Tuning a nanobody against uroporphyrinogen-III C-methyltransferase

A tryptophan sits on a helix of the bacterial enzyme uroporphyrinogen-III C-methyltransferase, its broad ring sharing a patch of surface with glutamates, lysines, two phenylalanines and a proline. That patch is the target for the nanobody variants compared here. All structures and binding outcomes are predictions from a modeled interface, with nothing measured.

The target sequence: MYSIQCKRIYEEKTDKDGFRILTDRLWPRGITKERAALDNWAKEMSPSTFLRKTFNHKEENFPLFEKQYWEELEKNPEKEQFIALVREHLAHENVTLLYATKEERFNQAVVMEGWLKEKLSEEAKEHSA

The starting nanobody: DVQLVESGGGLVQPGGSLRLSCAASGFTFSDYSMGWFRQAPGKEREFIGAISWSRNITYYAVSEKGRFTISRDNSKNTLYLQMNSLRPEDTAVYYCAAKLYSSFSIFDGTGLYWGQGTLVTVSS

The predicted pose of the binder on its target:
């Protein structure tokens, strides 16, 4: 069974990463394209500049950030194409959402992980019915 | 079917403690964010706190920080609320709630599965 997972981009790439997607809007400092080894840069699915600055990596702002970013994802015109890309790769490999921050819990990749899992779960229900 | 059953309510004196439990069934517990709410007589239902499906991220209403602790045990399909330093103003029916994959829906109050509630009375 293949899964969606989150990983910090500065950690070493492994074969278990599968399809590697960067979720930051800005290129992370101090990492080359070769070391990053991305399969996709979901720049247009990343939190808006306004939302990123408003959150400013403060834990107390995370509940509002999570809600607002979820809303951005739901309204994003590329969302169906992005969900389809993730679904296609999950058929044969893991999908790893990469993030730059040292904060493992309160970051955009964790929000995107939950959102993707919900969307894919909804699709499974519709096809089962 | 999703089913949530709260327990552990009762009568307690001011300054006392209670631990509420919420037993969950009918779904994969570890995939759900869980939360606690309460409703005092004549008041709107109010958010107490939540714990996320992933990474056990906890959120608390500002007024409840320091007195209440939310935890979960995925092996027992159970959500807990530890309440300390109880006051008469804490008298209410306490509800647990659940939402698949989404933490913010808990504190937002939308699209949740609800338990039937357990009464907590804080009185001399």

Residues are numbered sequentially along each chain, not by an antibody scheme. The nanobody's CDR3 loop lies across the target's Trp70 and nearby helical residues, while CDR2 reaches from the helices to a target loop carrying Arg105 and Phe106. Each mutant makes one swap in the baseline, meaning the best nanobody so far.

The first swap is L100R, in CDR3, where Leu100 only grazes the target's Glu118 and Ser121. Predicted binding is essentially unchanged, and the starting design remains the baseline. Arg100 forms a salt bridge with Glu118 and a hydrogen bond with Ser121, and the nanobody's Phe104 adds a backbone hydrogen bond to the target's Glu66. These polar contacts may only just repay the cost of displacing water.

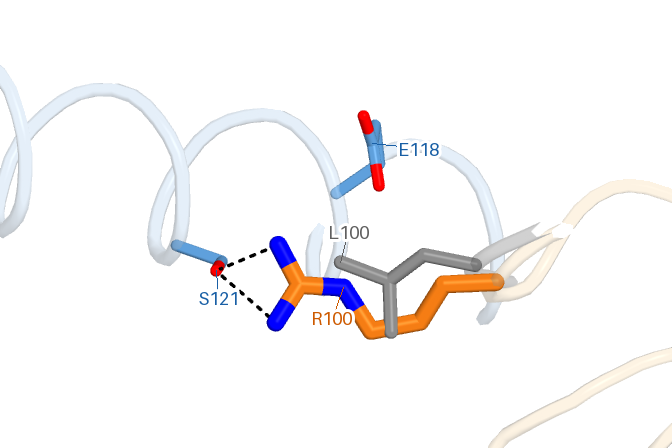
L100R beside the target's Glu118 and Ser121, with the old side chain gray, the new one orange and target residues blue. Here and below, any dashes link polar atoms that lie close in one sampled model; only those that persist from model to model count as bonds in the text.

In CDR2, W53F replaces a tryptophan that rests against the target's Glu113, Gly114 and Lys117. Predicted affinity is lower. The model cannot place Phe53 reliably, but a smaller ring plausibly covers less of the flat spot that a glycine leaves on a helix.

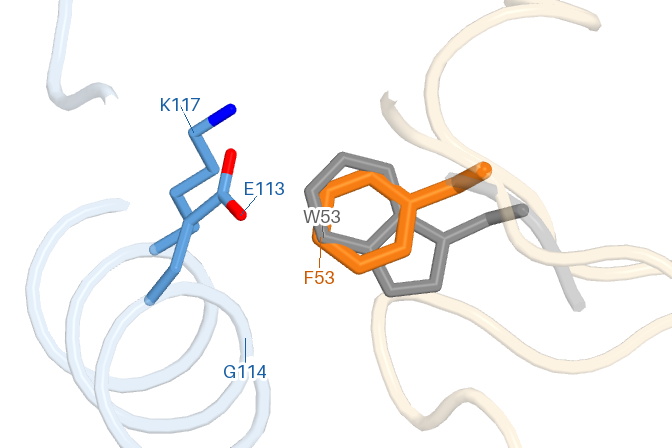
W53F with the target's Glu113, Gly114 and Lys117.

S102V changes the CDR3 serine that lies against the target's Trp70. This mutant ranks worse, and its geometry is uncertain. Valine branches right next to the backbone, which may be awkward so close to a large ring.

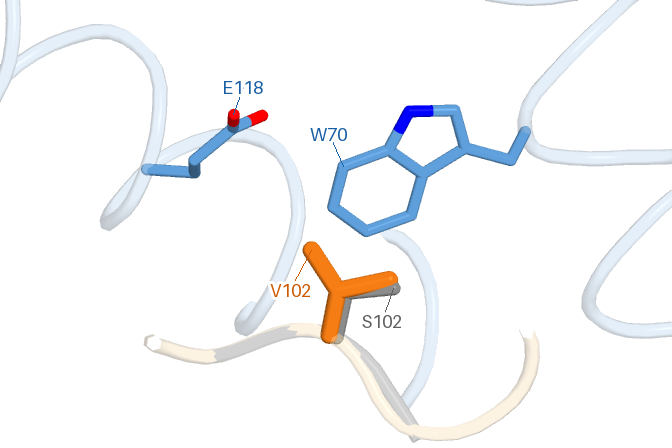
S102V near the target's Trp70 and Glu118.

S102W gives the same serine's place beside the target's Trp70 to another tryptophan. The result is a large predicted loss. No trustworthy arrangement emerges, so nothing shows the two rings stacking. A rigid, bulky group probably does not fit this near the backbone, and Ser102 stays.

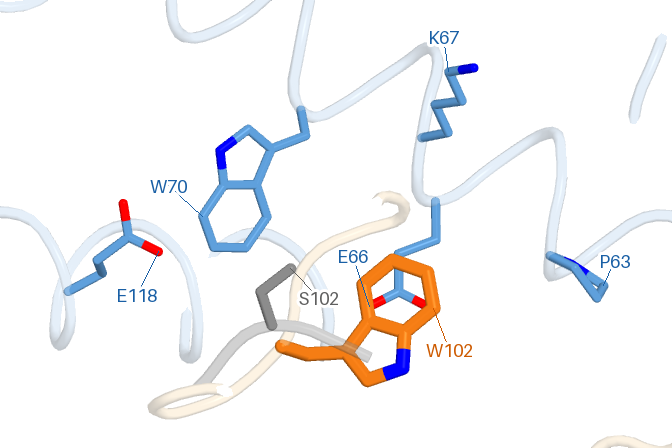
S102W laid onto the earlier design's pose, with the target's Pro63, Glu66, Lys67, Trp70 and Glu118.

One position along, S103L replaces a serine whose only contact is a backbone hydrogen bond to the target's Glu66. Predicted binding is improved, and S103L joins the baseline. Leu103 keeps that bond, the nanobody's Phe104 gains its own backbone bond to Glu66, and its Ile57 now meets the target's Phe62. With the new contacts appearing elsewhere, leucine may help by settling both loops against the site.

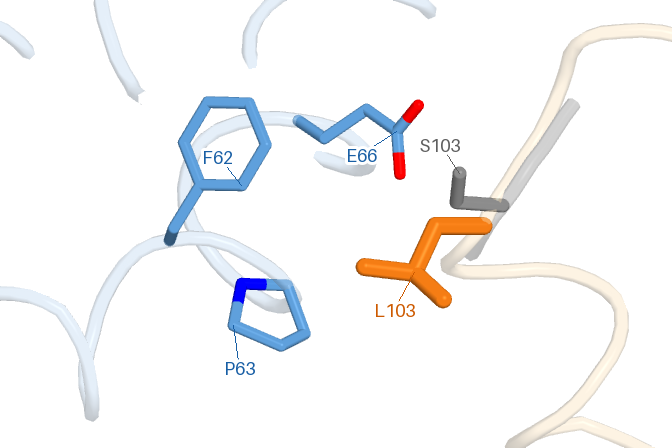
S103L with the target's Phe62, Pro63 and Glu66.

F104Y adds a hydroxyl to Phe104, which nestles among the target's Glu66, Lys67 and Trp70 while making that backbone bond. The swap is predicted to weaken binding sharply. Tyr104 has no dependable modeled position. Perhaps the tip of the ring has neither room nor a partner for a polar group.

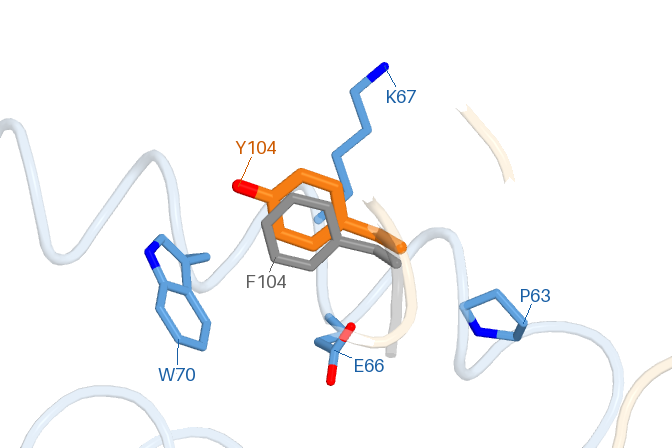
F104Y among the target's Pro63, Glu66, Lys67 and Trp70.

L103Y puts an aromatic ring in place of Leu103, which has a backbone hydrogen bond to the target's Glu66. The mutant ranks far worse. Its contacts cannot be read with confidence, though tyrosine may be too long and stiff for a space that accepts leucine.

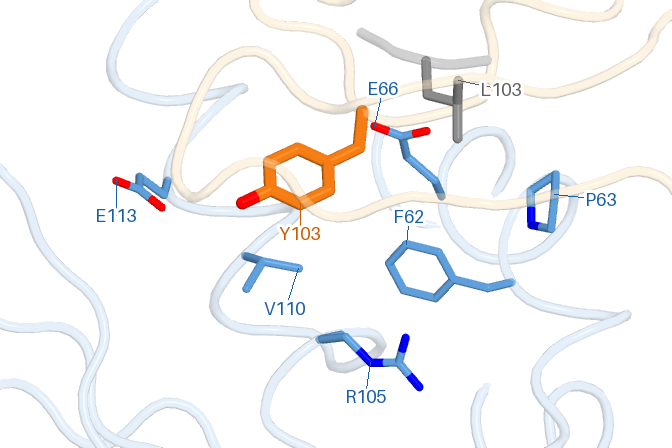
L103Y with the target's Phe62, Pro63, Glu66, Arg105, Val110 and Glu113.

Back in CDR2, W53Q exchanges the tryptophan covering the target's Glu113, Gly114 and Lys117 for a flexible amide. Predicted affinity is much lower, and the model finds no convincing fit. The loss exceeds that of phenylalanine, suggesting that this stretch of helix rewards aromatic surface area.

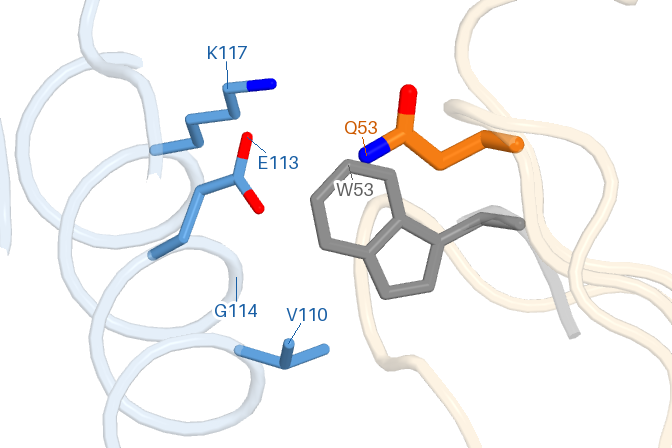
W53Q beside the target's Val110, Glu113, Gly114 and Lys117.

Y101D alters the CDR3 tyrosine that leans on the same helix, at the target's Gly114, Lys117 and Glu118. Predicted binding is greatly reduced. Where Asp101 would sit is unclear, but it gives up the ring and could bring a negative charge close to Glu118, either of which might outweigh any attraction to Lys117.

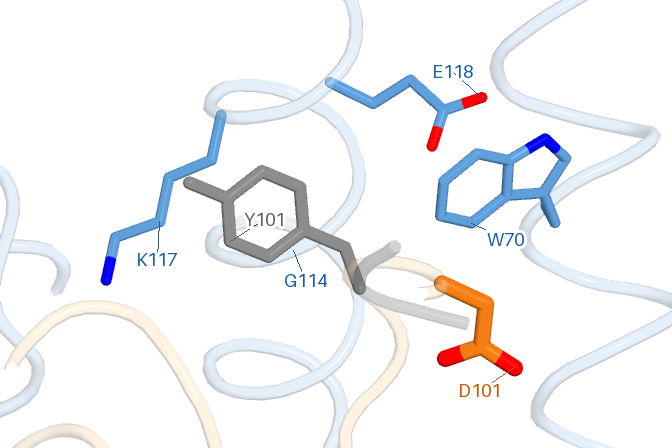
Y101D with the target's Trp70, Gly114, Lys117 and Glu118.

With F104I, a branched aliphatic side chain replaces the ring lying against the target's Glu66, Lys67 and Trp70. A large predicted loss follows, with no reliable bound structure. Taken with the tyrosine result, this suggests that the position needs something flat as well as nonpolar.

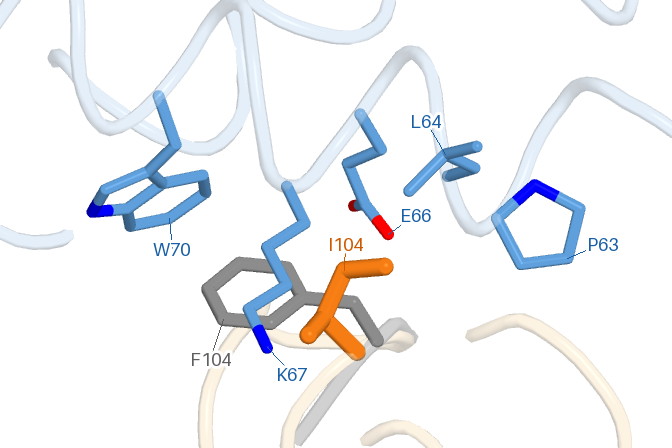
F104I laid onto the earlier design's pose, with the target's Pro63, Leu64, Glu66, Lys67 and Trp70.

F107V shrinks another CDR3 phenylalanine, one that touches the target's Pro63. This swap is predicted to strengthen binding greatly, so the baseline now carries S103L and F107V. Val107 still meets Pro63, and the contact changes show up in CDR2. The nanobody's Asn56 and Thr58 gain backbone hydrogen bonds to the target's Arg105 and Glu59, respectively, while its Ile57 trades contact with Arg105 for Glu59. The larger ring may have been propping the nanobody in a way that kept CDR2 from seating fully.

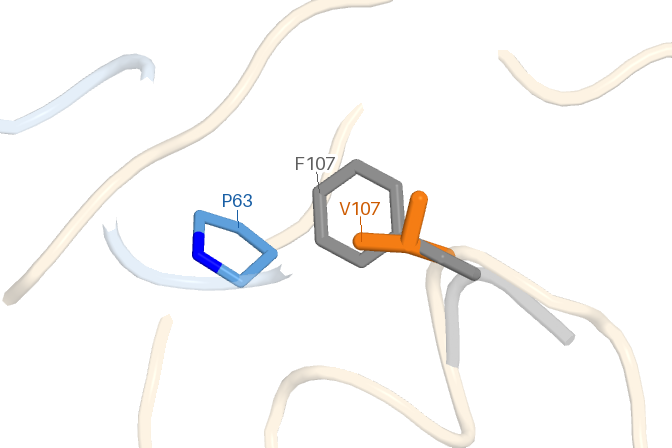
F107V next to the target's Pro63.

In this baseline, Leu103 lies against the target's Phe62 and Pro63 while keeping its backbone bond to Glu66, and L103K makes it positively charged. Predicted affinity is far lower. The model gives no clear placement for Lys103. Although Glu66 is nearby, the side chain seems to face a nonpolar patch, where burying a charge would be costly.

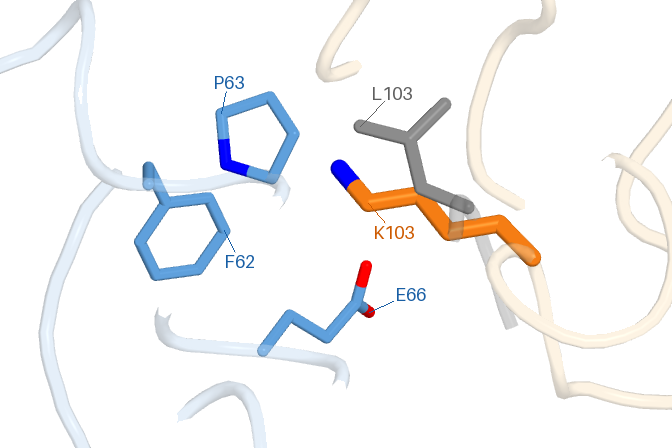
L103K with the target's Phe62, Pro63 and Glu66.

I57D introduces an acid where the nanobody's Ile57 contacts the target's Glu59, Phe62 and Phe106. The mutant ranks far worse. Asp57 touches the target's Arg105 and Phe106 and forms a salt bridge with Arg105. Meanwhile the nanobody's Arg55 loses its backbone bond to Arg105, its contact with the target's Val110 and its salt bridge with the target's Glu113. The new ion pair apparently cannot make up for lost hydrophobic packing and a dislodged neighbor.

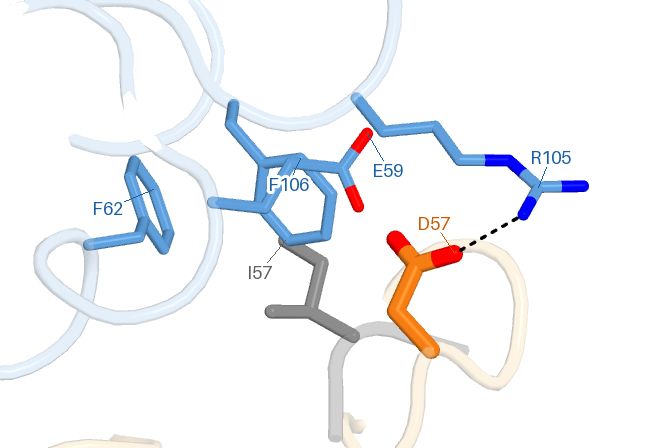
I57D among the target's Glu59, Phe62, Arg105 and Phe106.

F104I comes up again, now alongside Val107, with Phe104 touching the target's Pro63 as well as Glu66, Lys67 and Trp70. Predicted binding is once more greatly reduced, and the placement of Ile104 remains uncertain. The apparent preference for a flat ring holds in both backgrounds.

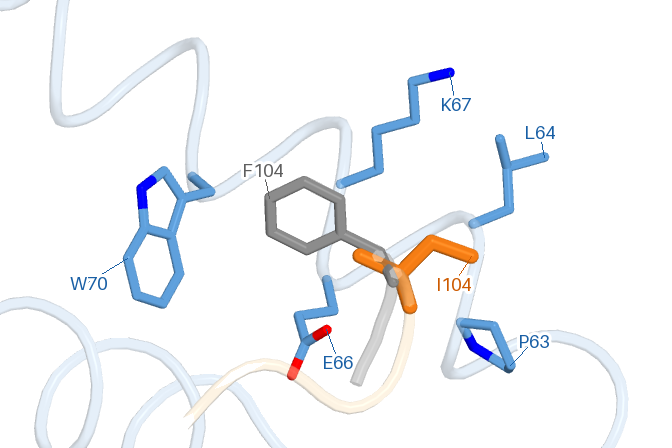
F104I with the target's Pro63, Leu64, Glu66, Lys67 and Trp70.

S102R puts a long, charged side chain in place of the serine beside the target's Trp70. Predicted affinity is higher, and S102R is carried forward with S103L and F107V. Arg102 keeps the Trp70 contact and reaches the target's Glu118 to form a salt bridge, although it also approaches the like charge of the target's Lys119. Unlike valine or tryptophan, arginine is slender and flexible near the backbone, which probably lets it run along the ring to a partner beyond.

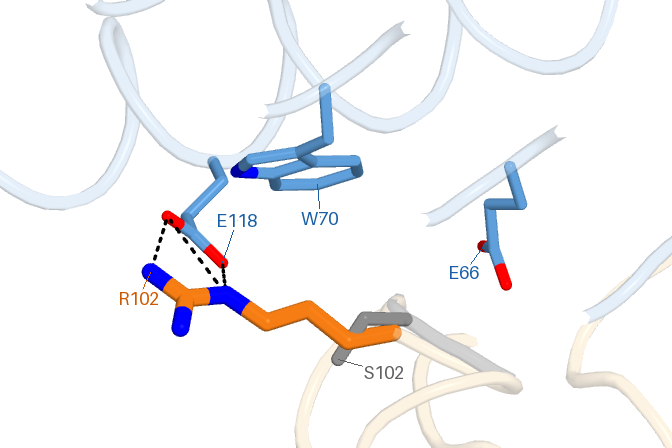
S102R with the target's Glu66, Trp70 and Glu118.

R55V shortens a CDR2 arginine that lies against the target's Arg105 and Val110, makes a backbone hydrogen bond to Arg105 and pairs with the target's Glu113. The swap brings a predicted loss. Val55 holds no consistent contact with the target, and the nanobody's Leu103 slips off the target's Pro63. Its Arg102 is no longer close to the target's Lys119, but any relief seems too small to compensate. Valine likely lacks both the reach and the charge for this position.

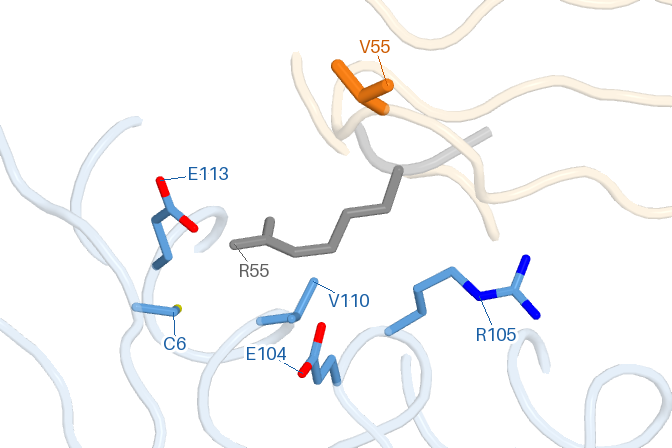
R55V with the target's Cys6, Glu104, Arg105, Val110 and Glu113.

R102G removes the side chain that runs along the target's Trp70 and pairs with Glu118, near Lys119. It is predicted to weaken binding severely. Gly102 only brushes the target's Glu66 and Trp70. Losing the packing and the salt bridge probably explains the drop, and glycine may also loosen the loop.

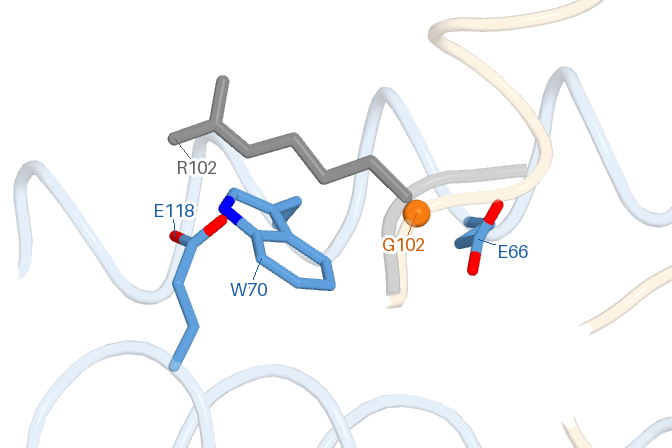
R102G near the target's Glu66, Trp70 and Glu118.

The best design overall combines S102R, S103L and F107V. It ranks far better than the starting nanobody, and its interface is predicted with confidence.

Its sequence: DVQLVESGGGLVQPGGSLRLSCAASGFTFSDYSMGWFRQAPGKEREFIGAISWSRNITYYAVSEKGRFTISRDNSKNTLYLQMNSLRPEDTAVYYCAAKLYRLFSIVDGTGLYWGQGTLVTVSS

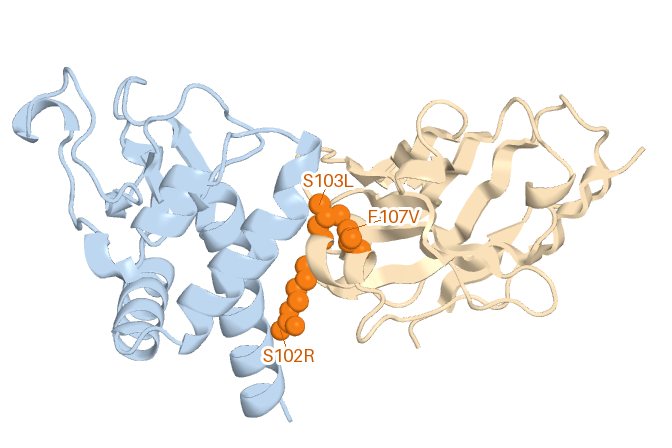
The whole final complex, with the target pale blue, the nanobody pale orange and the side chains that differ from the start as orange spheres.

The predictions favor a binder that lays aromatic rings on this target's helices: Trp53 and Tyr101 over the target's Gly114 and Lys117, and Phe104 against its Glu66, Lys67 and Trp70. Medium-sized aliphatic residues suit the nonpolar patch, with the binder's Ile57 on the target's Phe62 and Phe106, and Leu103 on Phe62 and Pro63. At binder position 107, a compact valine is preferred to phenylalanine, possibly because it lets Asn56 and Thr58 in CDR2 make their backbone hydrogen bonds.

Charge is favored where a long side chain can both pack and pair, as the binder's Arg55 and Arg102 do in reaching the target's Glu113 and Glu118. The binder's Tyr59 on the target's Pro63 and its Asp108 paired with the target's Lys67 also belong to the modeled interface, though no mutant tests them. The predictions argue against shrinking the rings at binder positions 53 and 101, putting tyrosine or isoleucine at 104, and placing valine, tryptophan or glycine at 102. They also disfavor tyrosine or lysine at 103 and aspartate at 57: where the target presents a nonpolar surface, a well-fitting hydrophobic side chain ranks better than a charged one, even with an opposite charge close by.